Designing a helical minibinder against a bacterial DUF4406 domain-containing protein

This site posed a problem of mixed chemistry. The target offered a strand running from M87 to F90, a helix bearing E79, I82 and A83, and a methionine-rich tail ending at I103. A binder had to cover nonpolar side chains while accommodating the charges and backbone polar groups among them. All structures and outcomes here were predicted by computer, and none was tested experimentally.

Target sequence: MKIYIAGKITKCLNFKAKFGAAEEKLCAEGHIVMNPAVLPGRFDFDDYMHICYAMIDVCDAVYFLDNWQDSRGAKLEMEYSIASGKMVLFEAMQAENLGNMMI

Starting binder sequence: NKEKIFGLAVATFYLFAGGKQGAKVLLNAGIAKDFTPEEKKRYKEIAEEMSKKFTKELKEKIKNPNFTYDDANEAWKEKRKEFIEKVKQ

Co-folded model of the target and the binder:
């Protein structure tokens, strides 16, 4: 599949390593990986989200790192992924955290 | 790892069908009705029933040694279509 990686970048000192490790794992499983951690820093939030939504649009699935709920951007990408009919994947499945999204 | 793929596909379906964002999408499209207590209960019952059926169907599909992420993606998209049709009824 084509897979976008979603997780915490802002105020996350090791984000490149976390996204890189996920990319290596998903590539080893035979996926094509879209890694937004390679984007230049210091985009404003709206421009960054516009670019990332375009990346998600071309993917089949979005892979959420275990820190995704601490990120405003990743939470918006969860909403966008569900609305856009993308398969949702998790680095770590956390039932308590998923409960906040349920009716 | 077919069990991991299985769990992710079921979770994807349930996040859509039983989730606030999936419900919002269907409300905005005119597919779901405004959530009175009765409509919310009906919606949740359909989501739960279809999640159980999807789980059972996927358990049979993953017995195929060639079951892939692409097969899971196709299966969940088909189940999403069935859910939308059930909500319309």
């Amino acid at each position: 599949m084509k897979i976008y990686i979603a997780g915490k970048i802002t105020k996350c000192l090791n984000f490149k390593a976390k996204f890189g490790a996920a990319e290596e794992k998903l590539c080893a499983e035979g996926h094509i990986v879209m890694n937004p951690a390679v984007l230049p820093g210091r985009f404003d939030f709206d421009d960054y989200m516009h670019i990332c939504y375009a990346m998600i649009d071309v993917c089949d699935a979005v892979y959420f790192l275990d820190n995704w709920q601490d990120s405003r951007g990743a939470k918006l990408e969860m909403e966008y992924s569900i609305a856009s009919g993308k398969m949702v994947l998790f680095e770590a499945m956390q039932a308590e955290n998923l409960g906040n999204m349920m009716i | 790892n077919k069990e991991k793929i299985f769990g992710l596909a079921v979770a994807t379906f349930y996040l859509f069908a039983g989730g606030k964002q999936g419900a919002k999408v269907l409300l905005n499209a005119g597919i779901a009705k405004d959530f009175t207590p009765e409509e919310k209960k009906r919606y949740k019952e359909i989501a739960e029933e279809m999640s159980k059926k999807f789980t059972k169907e996927l358990k049979e599909k993953i017995k195929n040694p060639n079951f892939t992420y692409d097969d899971a993606n196709e299966a969940w998209k088909e189940k999403r279509k069935e859910f939308i049709e059930k909500v319309k009824q």

The binder had 89 residues in four helices and served as the first baseline. Each trial mutated the baseline, which was replaced only when a variant ranked better. Mutations are always in the binder, and target residues are identified as such.

Trial 1. K20Q changed a helix 2 lysine that packed against target M101 and M102, hydrogen-bonded to the backbone of target N100, and shared a backbone-to-backbone hydrogen bond with M101. Predicted binding was far weaker, and the baseline stood. The variant could not be placed with confidence. Lysine's reach and positive charge may have suited the target's tail in a way that the shorter, neutral glutamine did not.

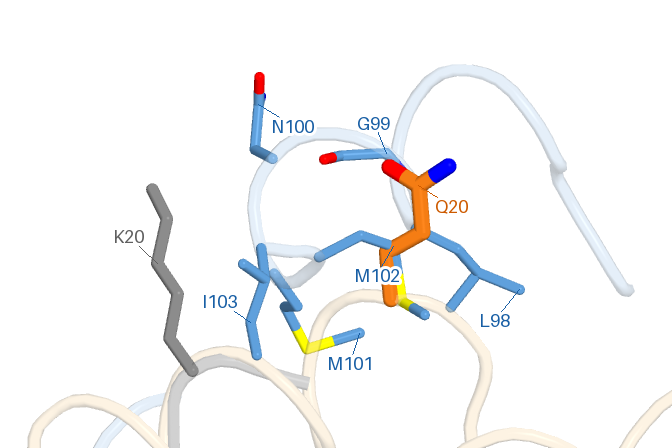
K20Q overlaid on the earlier pose beside target N100, M101 and M102, with the old side chain gray, the new one orange and target residues blue. These views use one predicted model apiece and draw its polar contacts as dashes; a bond that most other predictions lack is treated as absent in the text.

Trial 2. A11K lengthened a helix 1 side chain that had rested against target M93. Predicted affinity increased, and this variant became the baseline. K11 made no persistent target contact in this model. Binder K4 moved away from the like charge of target K25, but binder D70 came near the like charge of target D60, so the contacts offered no clear explanation.

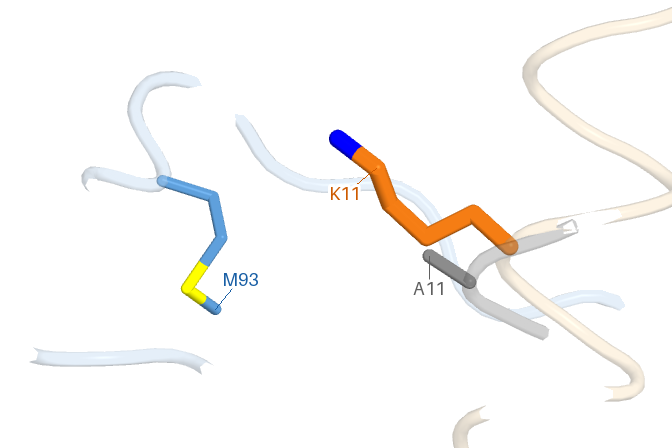
A11K near target M93.

Trial 3. R80N replaced a helix 4 arginine that hydrogen-bonded to the backbone of target I82 and A83 and lay against G85. The variant ranked far worse and was discarded. No reliable binding pose emerged. Carbonyls exposed at the end of a helix are good partners for arginine, and asparagine was probably too short to reach them.

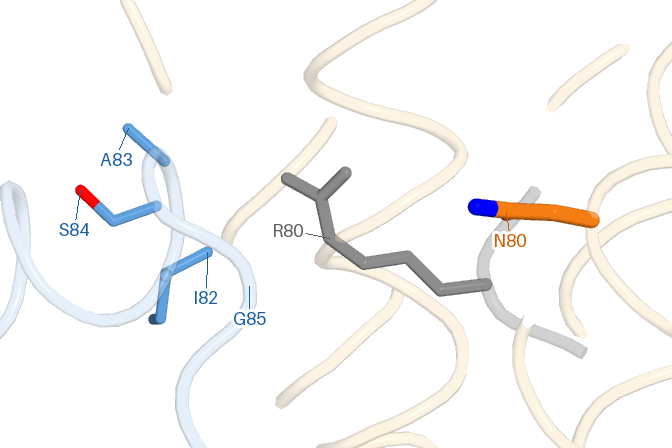
R80N overlaid on the earlier pose, with target I82 to G85.

Trial 4. L8Q+K40R altered a helix 1 leucine that packed against target M87 and L89, and a helix 3 lysine that touched target I103. Predicted affinity rose, and both mutations were carried forward. Q8 kept the L89 contact and added a hydrogen bond to the backbone of target F90, while R40 only grazed I103. Elsewhere, binder Y69 gained target L89, and binder K20 lost its bond to target N100 and its packing on M101. Satisfying a backbone group on the strand may have helped, but neither mutation was tested alone.

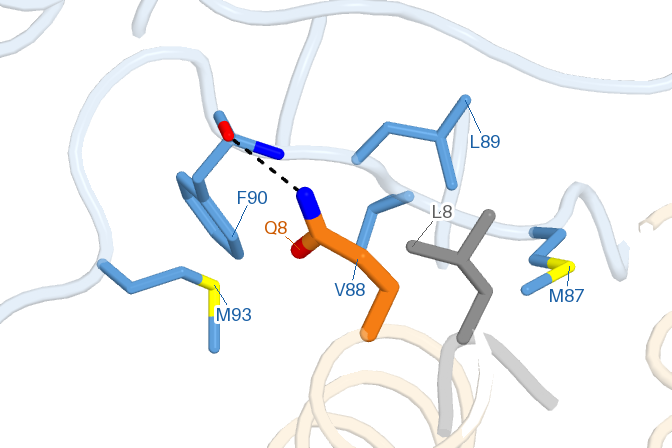
L8Q beside target M87 to F90 and M93.

Trial 5. D70E+A72Y enlarged two helix 4 residues that lay just within reach of target M1 and M87, respectively. The pair was predicted to weaken binding greatly and was dropped. The model found no dependable arrangement for the complex. A tyrosine ring may have been too large for the space alanine occupied, though D70E could also have contributed.

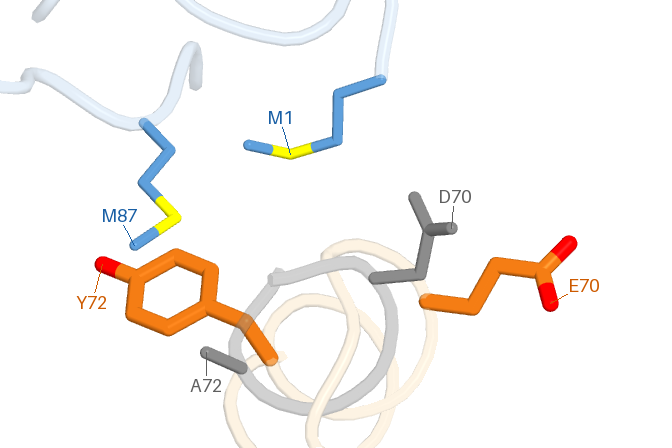
D70E+A72Y overlaid on the earlier pose near target M1 and M87.

Trial 6. L15V shortened a helix 1 leucine that packed against target F90. Predicted binding was essentially unchanged, so leucine stayed. V15 touched target I82, V88, F90 and M101, while binder Y69 lost target L89. A smaller aliphatic residue apparently could fit this nonpolar patch, but its wider set of neighbours brought no advantage.

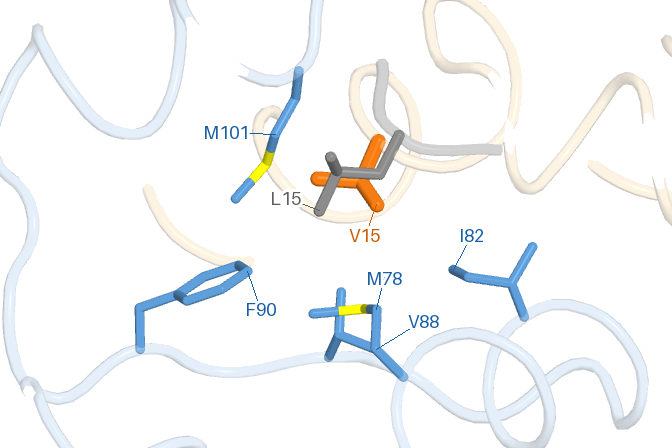
L15V among target M78, I82, V88, F90 and M101.

Trial 7. A17T changed a helix 1 alanine with no regular target partner. Predicted affinity fell, and the baseline was retained. T17 had no such partner either, leaving the result unexplained by contacts. One possibility is that threonine, which branches close to the backbone, suited the helix less well than alanine.

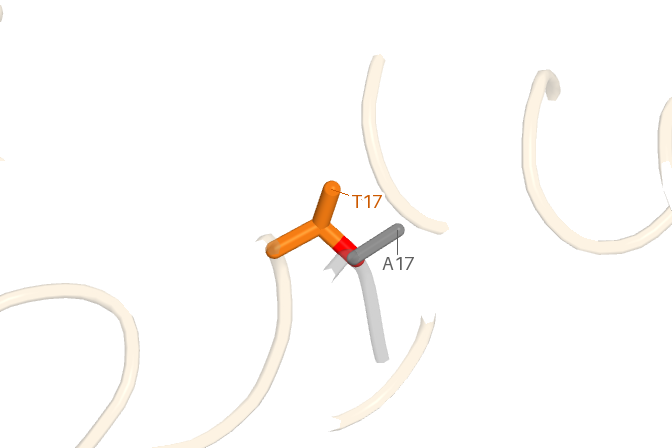
A17T, with no target residue close enough to be drawn.

Trial 8. K11R+E48D made two substitutions that preserved charge. In the current baseline, K11 packed against target F90 and M93, whereas E48 in helix 3 made no lasting target contact. This variant ranked far worse and was set aside. R11 retained only M93, D48 remained out of contact, and binder T12 lost its packing on target V88. Arginine may have fitted the nonpolar surface poorly, or aspartate may have destabilized helix 3; the trial could not separate these effects.

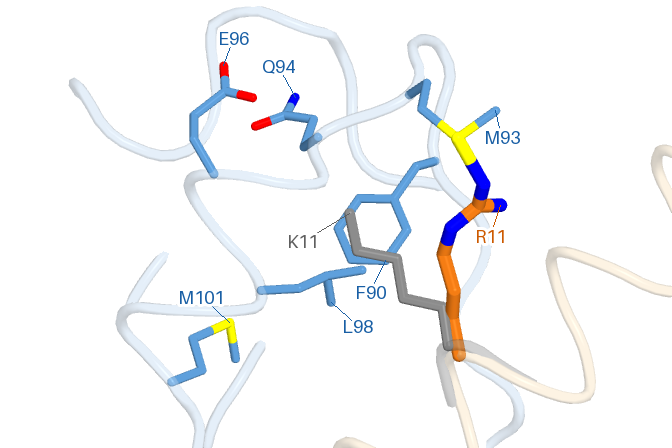
K11R near target F90, M93, L98 and M101.

Trial 9. W76A removed a helix 4 indole ring that covered target G85 and M87 and hydrogen-bonded to the G85 backbone. Predicted affinity decreased sharply, so tryptophan was kept. The variant's position on the target was uncertain. Glycine leaves its backbone open to a flat ring, and alanine could presumably replace neither that coverage nor the hydrogen bond.

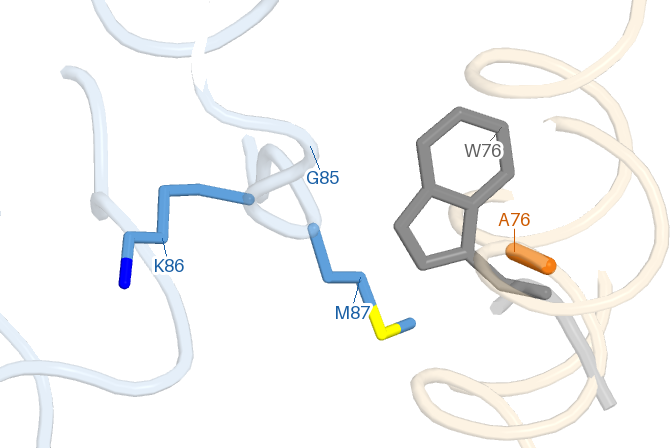
W76A overlaid on the earlier pose at target G85, K86 and M87.

Trial 10. F16Q put an amide in place of a helix 1 ring that leaned on target I82. Predicted binding was much weaker, and the mutation was rejected. Q16 still touched I82 and even hydrogen-bonded to the backbone of target K86, although binder W76 lost its bond to target G85. The new bond probably could not repay the loss of a large hydrophobic side chain, since an amide gives up favourable interactions with water when buried.

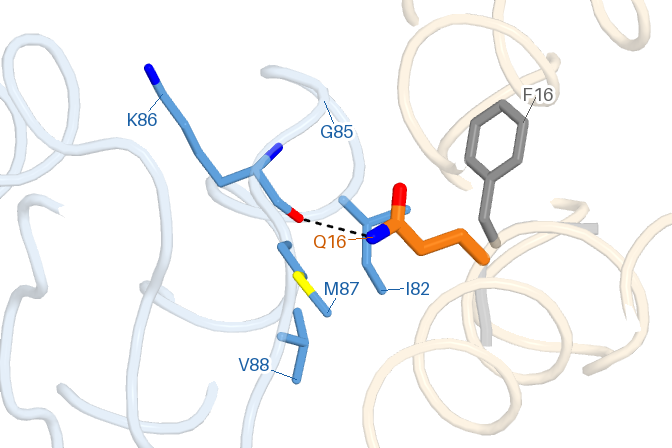
F16Q beside target I82 and G85 to V88.

Trial 11. T12Q extended a helix 1 threonine that packed against target M87 and V88 and hydrogen-bonded to the V88 backbone. Predicted affinity fell steeply, and the baseline held. Q12 reproduced those contacts, but binder W76 lost both its hydrogen bond and its packing at target G85 and M87. The longer side chain may have reached the strand only by displacing helix 4.

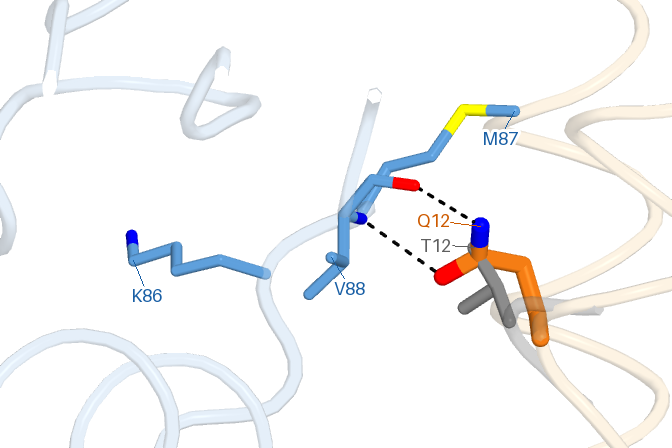
T12Q at target K86, M87 and V88, with the old binder overlaid on the new pose.

Trial 12. Q8F+T12W placed aromatic rings at two helix 1 positions along the target strand. Q8 had packed against L89 and bonded to the F90 backbone, and T12 had packed against M87 and V88 and bonded to the V88 backbone. The combination ranked far worse and was not kept. It yielded no trustworthy pose. Crowding and lost backbone bonds were both plausible causes, with neither mutation singled out.

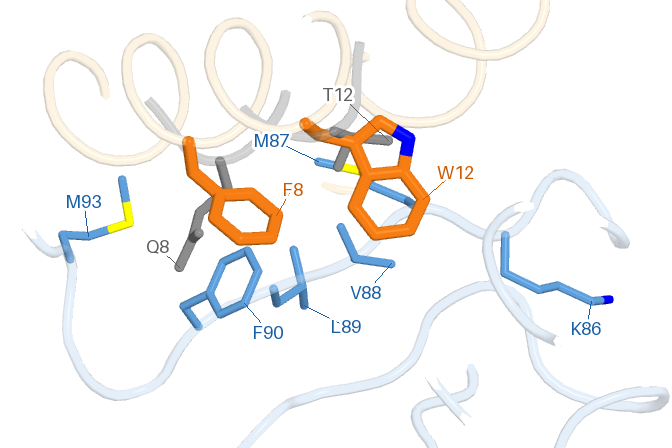
Q8F+T12W overlaid on the earlier pose along target K86 to F90 and M93.

Trial 13. L15F enlarged the helix 1 leucine resting on target F90. The mutation was predicted to weaken binding, so L15 remained. F15 kept F90 and reached target W68 and M78. As valine had been tolerated on this baseline, the rigid ring may have been an awkward shape for the patch despite its additional contacts.

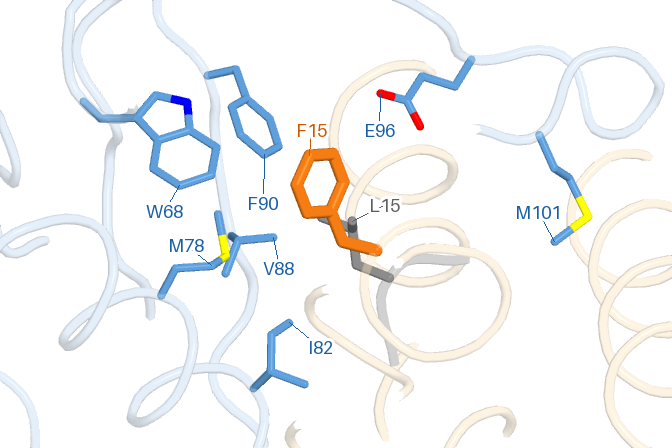
L15F among target W68, M78, I82, V88 and F90.

Trial 14. Q8S shortened the glutamine that touched target L89 and bonded to the backbone of target F90. Predicted affinity hardly moved, and glutamine was retained. S8 only brushed target M87, V88 and L89, while binder K20 recovered its bond to target N100 and its packing on M101. Binder W76 lost its bond to target G85. Gains and losses may have balanced, but the Q8 hydrogen bond appeared dispensable, which cautions against crediting it for trial 4.

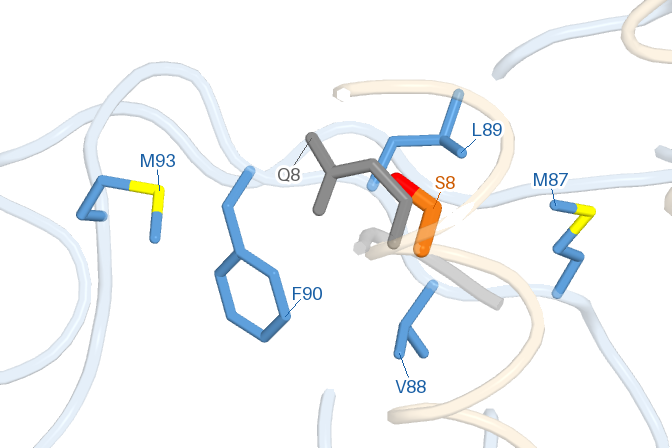
Q8S beside target M87 to F90 and M93.

Trial 15. F6M exchanged a helix 1 phenylalanine, which had no consistent target contact, for a flexible methionine. Predicted binding was stronger, making this the new baseline. M6 did not engage the target either, but binder K20 regained its bond to target N100 and its packing on M101, and binder N73 met target M87. The effect was presumably indirect, perhaps through an adjustment in how the binder's helices packed.

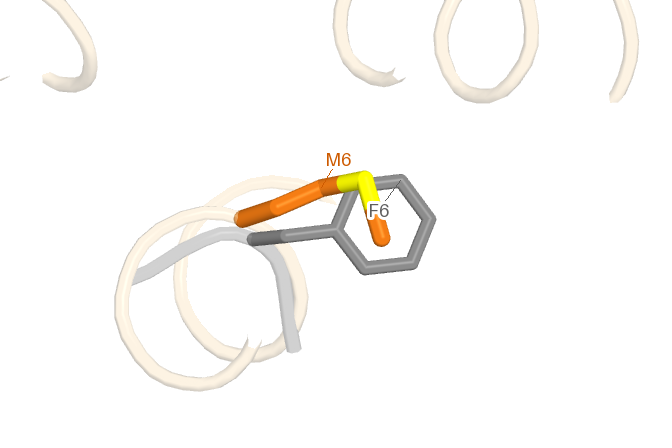
F6M, with no target residue near enough to appear.

Trial 16. Q21E+E78K changed a helix 2 glutamine that packed against target E79 and I82, along with a helix 4 glutamate lacking any steady target contact. Predicted affinity decreased, and neither mutation was adopted. E21 kept both neighbours but set its negative charge beside E79, while K78 stayed out of contact. Binder K11, Y14 and L15 lost target L98, M102 and M101, respectively. Charge repulsion was a likely cause, though E78K could not be excluded.

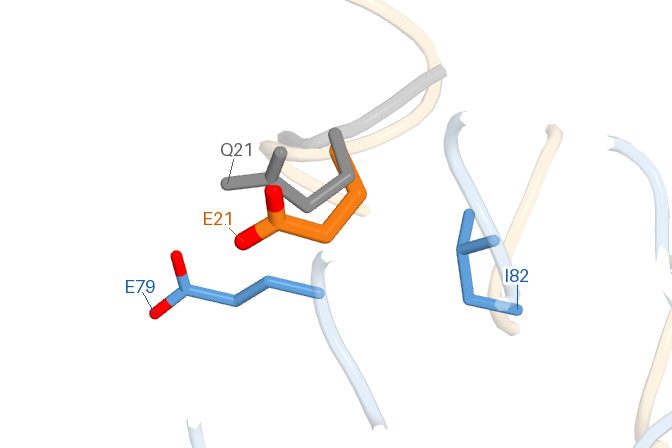
Q21E beside target E79 and I82.

Trial 17. G18P+F35L replaced a helix 1 glycine whose backbone hydrogen-bonded to that of target I103, and a loop phenylalanine that lightly touched the same residue. Predicted binding was far weaker, leaving the baseline in place. No convincing pose was obtained. Proline lacks a backbone NH and restricts the chain's shape, so it may have disrupted the pairing with the tail, but F35L may also have disturbed the fold.

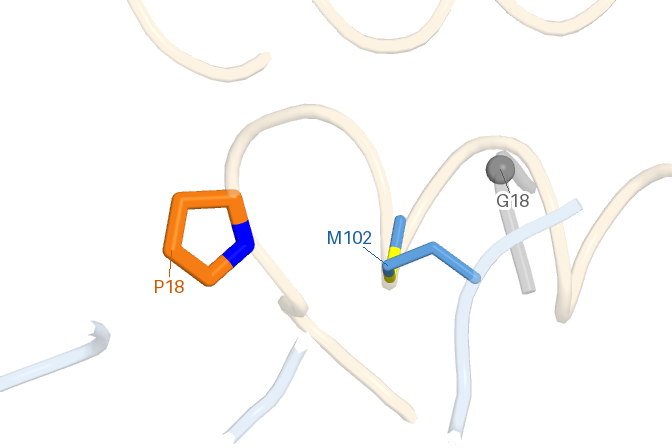
G18P overlaid on the earlier pose near target M102.

Trial 18. Q21E+R40K changed the glutamine against target E79 and I82 and restored lysine at position 40, where arginine now packed against target I103. The variant ranked worse and was passed over. E21 left its former partners and only skimmed target M78, K40 had no stable contact, and binder K20 lost its hydrogen bonds to target N100 and M101. Both trials containing Q21E thus ranked worse, consistent with repulsion from E79, although neither isolated it.

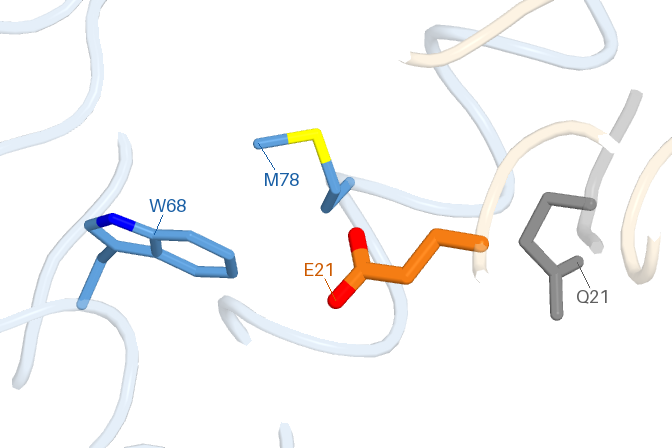
Q21E near target W68 and M78, with the old binder overlaid on the new pose.

Trial 19. L15V was tried on the baseline carrying M6, where L15 packed against target F90 and M101. Predicted affinity fell, and leucine was kept. V15 touched target I82, L98 and M101 but no longer F90. Valine had retained F90 in trial 6, when the ranking was unchanged, so its shorter reach may have mattered only in this slightly different setting.

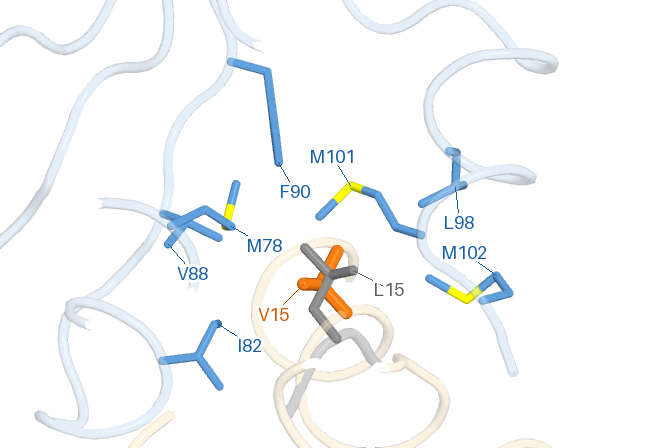
L15V among target I82, F90, L98 and M101.

The best design was the one from trial 15, carrying F6M+L8Q+A11K+K40R. It ranked far better than the starting binder, and its interface was predicted with confidence.

Final binder sequence: NKEKIMGQAVKTFYLFAGGKQGAKVLLNAGIAKDFTPEERKRYKEIAEEMSKKFTKELKEKIKNPNFTYDDANEAWKEKRKEFIEKVKQ

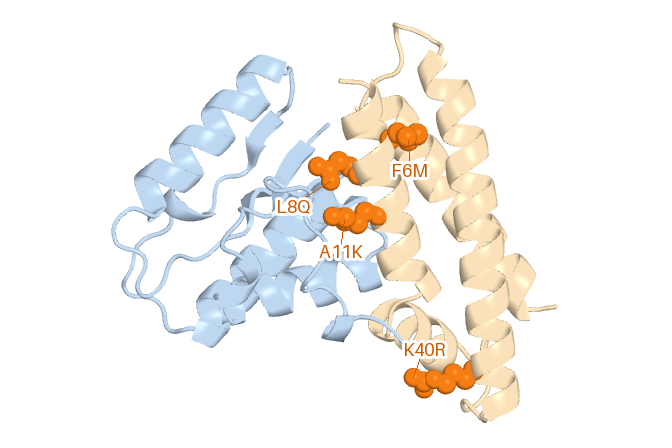
The whole final complex, with the target pale blue, the binder pale orange and the side chains that differ from the start shown as orange spheres.

The predictions favored a binder that held the target's strand, helix and tail together. On helix 1, they favored a compact hydrogen-bonding threonine at 12 against target V88, a medium-sized aliphatic leucine at 15 against target F90 and M101, and a hydrophobic ring at 16 against target I82. Position 8 accepted glutamine or serine. Lysine at 11, methionine at 6 and alanine at 17 were preferred for reasons the contacts left unclear.

On helix 4, the predictions favored the broad ring of W76 over target G85 and M87, and a long arginine at 80 near the end of the target helix. At the target's tail, they favored lysine at 20. Glycine at 18, arginine at 40 and a neutral glutamine at 21 beside target E79 were supported only by paired mutations.

The changes to avoid, on this computed evidence, were shortening binder K20, W76 or R80, enlarging T12 or L15, and making F16 polar. Bulky rings at 8 or 72, proline at 18 and a negative charge at 21 were also suspect. Extra contacts or a new hydrogen bond did not by themselves raise predicted affinity.